The target was an RHS repeat protein from a Verrucomicrobiota bacterium, possibly a single domain of it.

Target sequence: MSMHPDGSRTVYNFDPPQHKAVATTTDADGKLRETIRYELDDAGRFSSAEISGPDNRIRLRSRYKYDDAGRILEETQSVPDGTLQHKIVYNYDSSGKQTGYSIFDASGKIVGGKGAAVVRASPSPKPREKTRR

Starting nanobody (VHH): EVQLVESGGGLVQAGGSLRLSCAASGSIDNLLTIGWYRQAPGKQRVVVASIIMDSYLRYSNSVKGRFTISRDNAKNTVYLQMNSLKPEDTAVYYCWLATFSPLEYWGQGTQVTVSS

Structure prediction before any mutation:
């Protein structure tokens, strides 16, 4: 269970019949705000997610990509028709410690992030998303 | 912040046993999965065993029936009991955990060497 600064709460469960992990967030009044249903890979890491609002309609889908060392590299978020909304790229120092992330919009423009730098500082970054065209 | 420290590696003859330990420092909130990866020389790092949501155990096919993963929540420690060891189990073994955030933490690794 996680309590957030705005008084909302997130509860995490595993759904054995569907083989999914589930995060349920309620607001400070206890009303449902969001449900995230995660698919897990063989290692027990996220492979995809479906984000639903209080009406249980899917608003976003996430896909996760990992580097060769097994660390989370990026997450892409799309609306149900497949249109990209955001891409989150995770940053690491030379010891493998996660130092932050950058959020890109569909045009590739940085719109948010956390950590020491929003721009990648890795000396040997993986190839970025494929060229448009 | 979580730090992971492995111990229990070493040299052992084929057919022997070892027990790896991973101590997690700090408070682990929103734990998704904790487990073990290994990396043999010249190979990619691959999962060995994991505990999902502190309830569901998964094992790679190469270790099923020989390895057992367990966790002592009071000591914030995860264990890998490795029995009937084979030379192909020789690798650096990494403790690993993931949270729903999704934050990941990796240990520095402990060498296991199984002689024929």
């Amino acid at each position: 269970m996680s309590m957030h600064p705005d008084g909302s709460r997130t509860v995490y469960n595993f759904d054995p019949p569907q083989h999914k992990a589930v995060a349920t967030t309620t607001d400070a009044d206890g009303k449902l705000r969001e449900t995230i249903r995660y698919e897990l890979d063989d290692a027990g890491r996220f492979s995809s997610a479906e984000i639903s609002g209080p009406d249980n309609r899917i608003r976003l889908r996430s896909r996760y990509k990992y580097d060769d060392a097994g660390r989370i590299l990026e997450e892409t978020q799309s609306v149900p028709d497949g249109t990209l909304q955001h891409k989150i790229v995770y940053n690491y120092d030379s010891s493998g410690k996660q130092t932050g992330y950058s959020i890109f919009d569909a045009s590739g423009k940085i719109v948010g992030g956390k950590g020491a730098a929003v721009v990648r500082a890795s000396p040997s970054p993986k190839p970025r998303e494929k060229t448009r065209r | 912040e979580v730090q992971l420290v492995e111990s229990g590696g070493g040299l052992v003859q084929a057919g022997g046993s070892l027990r790896l330990s991973c101590a997690a420092s700090g408070s682990i909130d929103n734990l998704l999965t904790i487990g073990w990866y290994r990396q043999a020389p010249g190979k990619q790092r691959v999962v060995v065993a994991s505990i999902i949501m502190d309830s569901y155990l998964r094992y790679s096919n190469s270790v099923k029936g020989r390895f057992t993963i367990s966790r002592d929540n009071a000591k914030n420690t995860v264990y890998l009991q490795m029995n009937s060891l084979k030379p192909e189990d020789t690798a650096v073994y990494y403790c690993w955990l993931a949270t729903f955030s999704p934050l990941e933490y990796w240990g520095q690794g402990t060498q296991v060497t199984v002689s024929s």

The site spanned strands bearing target Tyr12, Phe14 and Tyr38, and loops that included Asp42 to Phe46 and Gly70 to Ile72. Numbering is sequential along each chain rather than by an antibody scheme. All structures and binding changes were computed, not measured in the lab. Each variant was compared with the baseline, the best design so far, and substitutions refer to the binder.

For the F100R variant, predicted affinity declined sharply. In CDR3, Phe100 had packed against target Tyr12, Ala21, Tyr38 and Phe46, whereas the arginine variant had no reliable pose. This largely aromatic pocket probably accommodated a charged side chain poorly.

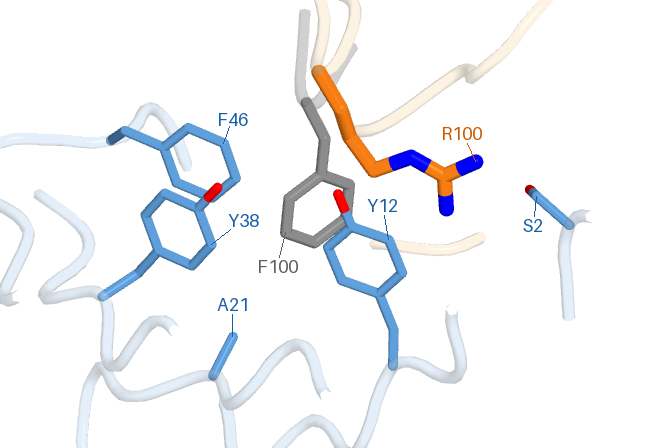
F100R near target Tyr12, Ala21, Tyr38 and Phe46, with the old side chain gray, the new one orange and target residues blue. These views use one predicted model apiece and draw its polar contacts as dashes; the text counts only contacts that most of the models share.

N30Y+Y56W was judged a large predicted loss. Asn30 in CDR1 had hydrogen-bonded to target Ser2 and contacted Tyr12, while Tyr56 in CDR2 had rested on target Phe14 and Pro16. The variant could not be placed with confidence, and either larger side chain may have crowded the interface.

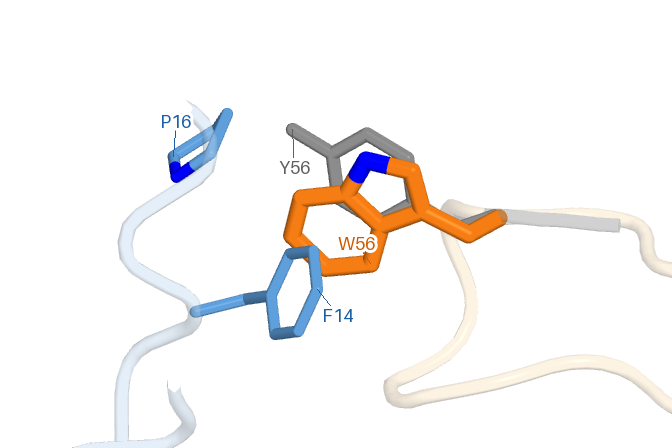
Y56W near target Phe14 and Pro16, overlaid on the baseline pose.

I52T+P102D was flagged for a possible large loss of affinity. Ile52 in CDR2 had contacted target Phe14 and Gly44, and Pro102 in CDR3 had lain against target Phe46, Ile72 and Tyr90. No dependable complex emerged, plausibly because both substitutions brought polar groups onto hydrophobic surfaces.

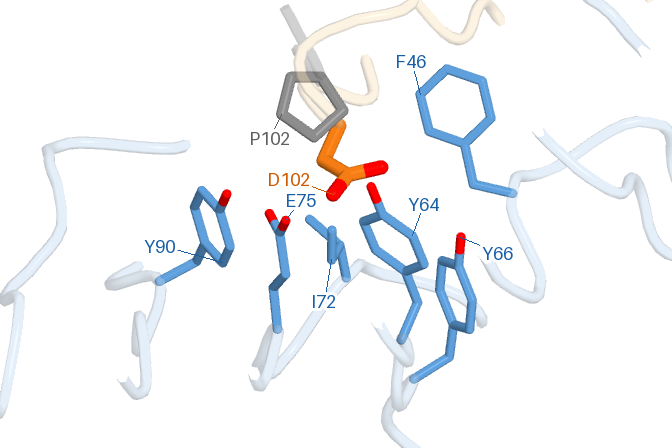
P102D near target Phe46, Ile72 and Tyr90, overlaid on the baseline pose.

After T33I+W96I, the binder was expected to bind far more weakly than the baseline. Thr33 in CDR1 had hydrogen-bonded to the backbone of target Gly44, and Trp96 in CDR3 had packed against target Arg45. The new pose was uncertain. Isoleucine offers neither a hydroxyl nor an aromatic face, and either absence could have mattered.

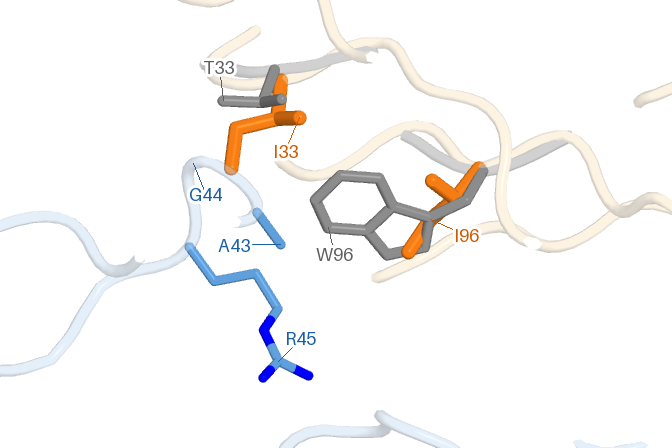
T33I+W96I near target Ala43, Gly44 and Arg45, overlaid on the baseline pose.

For N30F+L103N, modelled affinity fell steeply, and no credible pose remained. Leu103 in CDR3 had only grazed target Gln98, so losing the hydrogen bond from binder Asn30 to target Ser2 was the likelier cause, though it was not isolated.

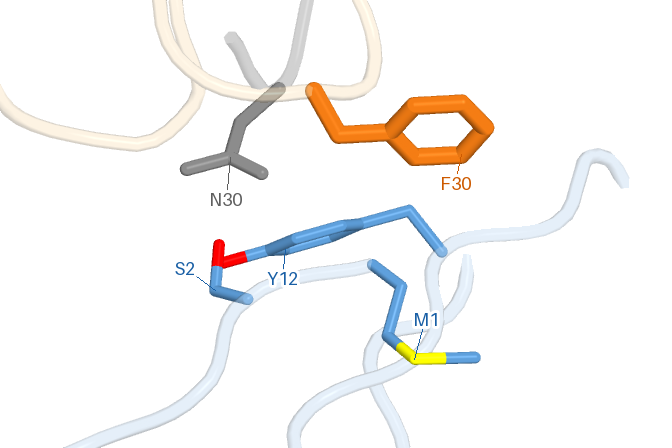
N30F near target Met1, Ser2 and Tyr12, overlaid on the baseline pose.

The computed verdict on L31F+L103V was a large loss, with no trustworthy pose. Leu31 in CDR1 had made no consistent target contact, and binder Leu103 had hardly reached target Gln98. The contacts did not explain this result.

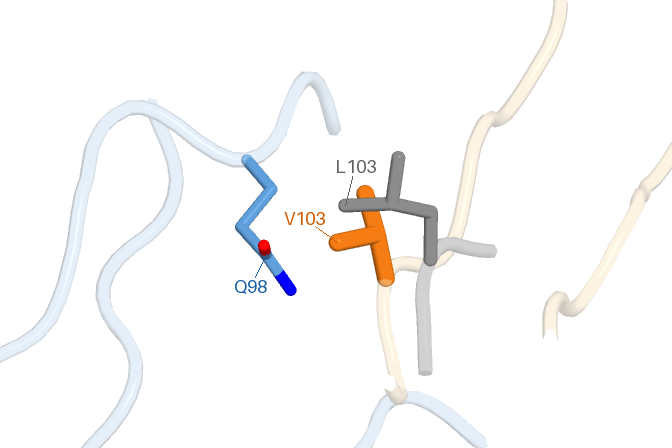
L103V near target Gln98.

Y56R was flagged as probably leaving affinity unchanged. Arginine preserved the tyrosine's packing on target Phe14 and Pro16 and added a hydrogen bond to the Pro16 backbone. The extra bond brought no clear advantage, and the starting design remained the baseline.

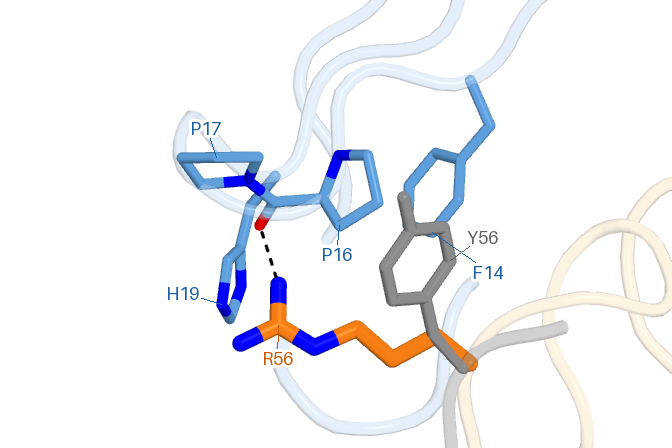
Y56R near target Phe14, Pro16, Pro17 and His19.

After I52N+Y56F, predicted affinity was lower than the baseline's. Binder Asn52 still touched target Phe14 but traded packing on Gly44 for a hydrogen bond to its backbone. Binder Phe56 contacted target His19 instead of Phe14 and Pro16. Elsewhere, binder Leu32 and Asp54 reached target Phe14 and binder Arg58 reached target Asp42, while binder Met53 and Pro102 left target Asn13 and Phe46, respectively. The rearranged contacts apparently did not repay the lost packing.

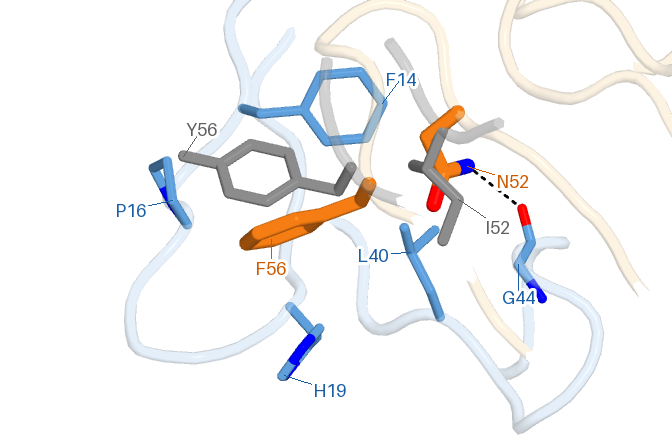
I52N+Y56F near target Phe14, Pro16, His19 and Gly44.

For the E104Q variant, predicted affinity improved. In CDR3, Glu104 had packed on target Arg71 and Ile72 and hydrogen-bonded to the Ile72 backbone. Glutamine retained these contacts and added a bond to the backbone of target Gly70. Unlike a carboxylate, an amide can donate hydrogen bonds to backbone carbonyls, which may explain the gain. This variant became the baseline.

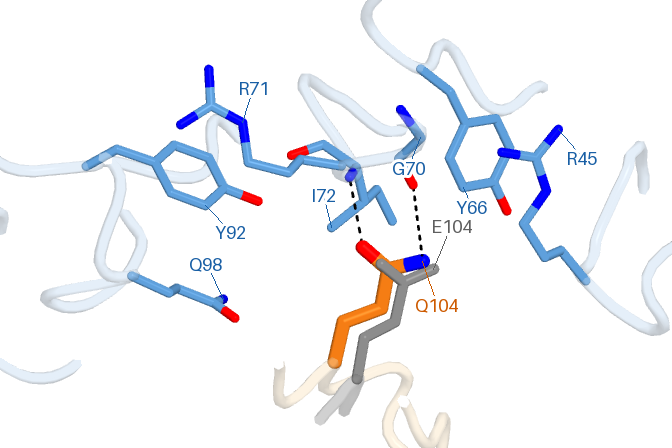
E104Q near target Gly70, Arg71 and Ile72.

R58N+L103R was assessed as a predicted gain. Arg58 in CDR2 had hydrogen-bonded to target His19 and packed on Asp42, whereas the shorter asparagine bonded to the Asp42 backbone. Binder Arg103, like the leucine before it, only brushed target Gln98. The contacts pointed to position 58, but the two effects were not separated. Both substitutions were carried forward.

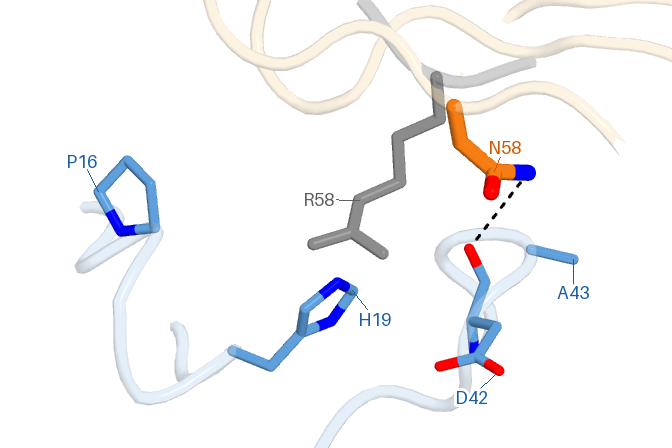
R58N near target His19, Asp42 and Ala43.

Y56R+A98L was flagged for a possible gain in affinity. In CDR3, Ala98 had lacked a stable target contact, while leucine reached target Arg45 and Phe46. Binder Arg56 kept the packing that tyrosine made in this baseline, on target Phe14 and His19, and added hydrogen bonds to His19 and the Pro16 backbone. Binder Asn58 also gained packing on target Asp42, and binder Pro102 and Arg103 engaged target Gln98. Since Y56R alone had been neutral, filling space at position 98 was a plausible contributor, although the background had changed. The pair entered the baseline.

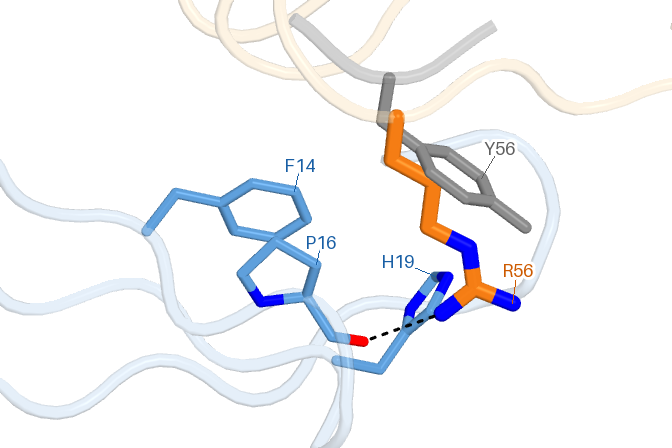
Y56R near target Phe14, Pro16 and His19.

After T33I+S50I, the binder was expected to lose much of its affinity. Binder Thr33 and CDR2 residue Ser50 had hydrogen-bonded to the backbones of target Gly44 and Ala43, respectively. No reliable pose was found, suggesting that this loop needed at least one of these small, hydroxyl-bearing partners.

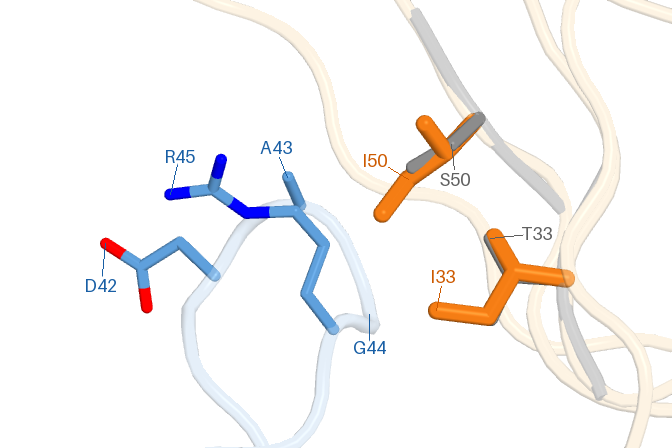
T33I+S50I near target Ala43, Gly44 and Arg45, overlaid on the baseline pose.

For S50G+F100T, computed affinity dropped markedly, and the binding mode was unresolved. Glycine removed the hydroxyl facing target Ala43, while threonine was probably too small for the pocket formed by target Tyr12, Ala21, Tyr38 and Phe46. Either change might have sufficed.

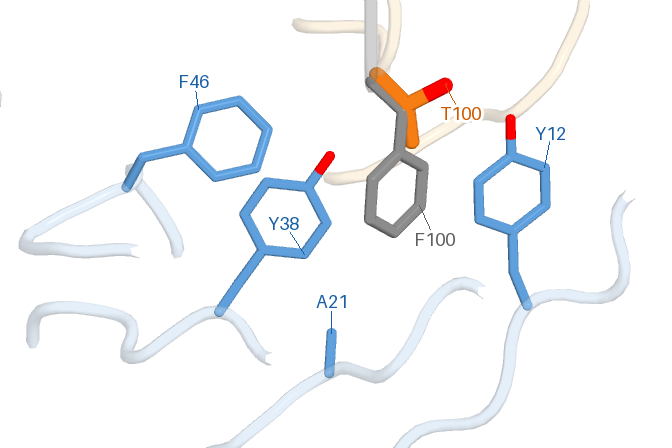
F100T near target Tyr12, Ala21, Tyr38 and Phe46, overlaid on the baseline pose.

The predicted verdict on T33F+R56T was a large loss, without a convincing pose. Phenylalanine replaced the hydroxyl facing target Gly44 with a bulky ring. Threonine was probably too short to reproduce the contacts of binder Arg56 with target Phe14, Pro16 and His19. Their separate costs were unknown.

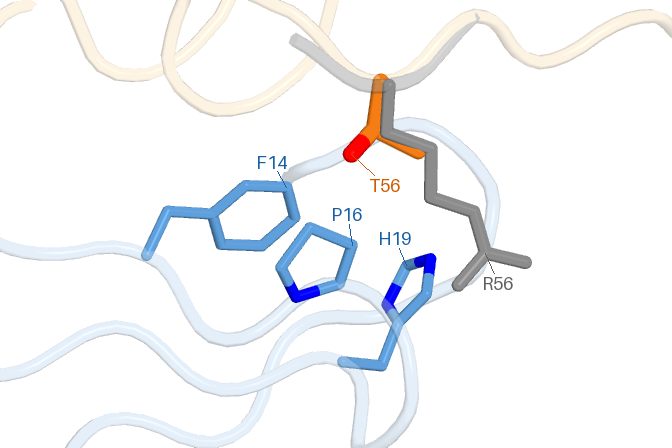
R56T near target Phe14, Pro16 and His19, overlaid on the baseline pose.

L98Y+F100W was flagged for a possible affinity gain. Binder Tyr98 kept the leucine's packing on target Arg45 and Phe46, reached Tyr66, and hydrogen-bonded to both Tyr66 and the Phe46 backbone. Binder Trp100 retained the phenylalanine's contacts and extended to target Val22 and Ala23. The larger aromatics appeared to fill the site better, together outweighing the loss of the bond from binder Arg56 to the target Pro16 backbone. Both were retained.

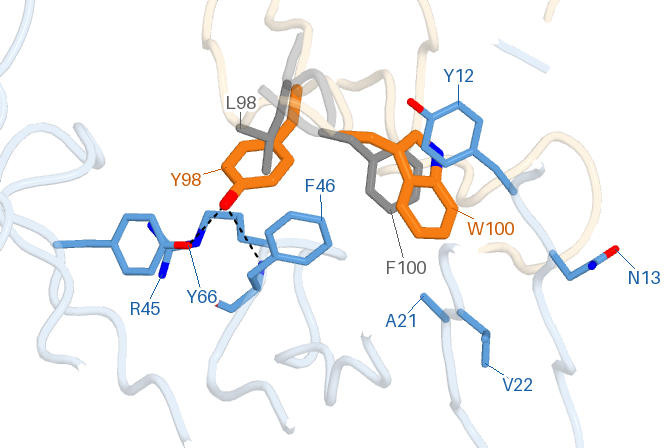
L98Y+F100W near target Tyr12, Ala21, Val22, Arg45, Phe46 and Tyr66.

The best design overall carried Y56R+R58N+A98Y+F100W+L103R+E104Q. It was predicted to bind far better than the starting nanobody, with a confidently modelled interface.

Final sequence: EVQLVESGGGLVQAGGSLRLSCAASGSIDNLLTIGWYRQAPGKQRVVVASIIMDSRLNYSNSVKGRFTISRDNAKNTVYLQMNSLKPEDTAVYYCWLYTWSPRQYWGQGTQVTVSS

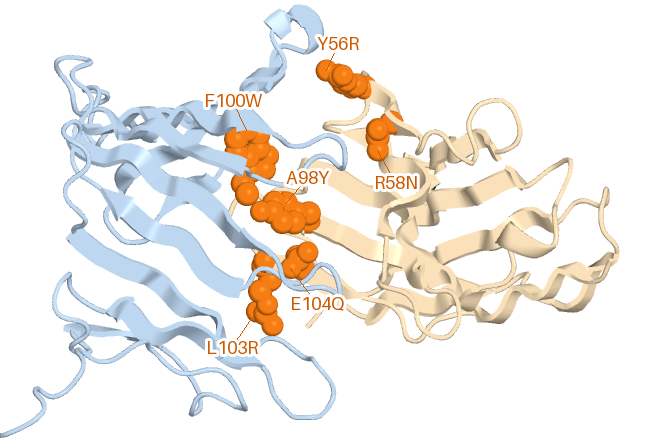
The final complex, with the target pale blue, the binder pale orange and side chains that differ from the start shown as orange spheres.

Overall, the predictions favored a CDR3 that covered the surface around target Phe46. This meant a large aromatic at binder position 100, tyrosine at 98 for both packing and hydrogen bonding, and retention of Trp96 and Pro102. Along the target's loop backbones, they favored small or neutral polar binder residues: Thr33, Ser50 and Asn58 facing target Asp42 to Gly44, and Gln104 facing target Gly70 to Ile72. The best design also kept Asn30 beside target Ser2, with hydrophobic Ile52 and a long arginine at 56 over target Phe14, where tyrosine had served comparably.

The predictions argued against a charged or small residue at binder position 100, polar replacements at 52 and 102, aromatics at 30, and loss of the hydroxyls at 33 and 50. Of these cautions, only arginine at 100 was tested alone; the others were inferred from paired substitutions.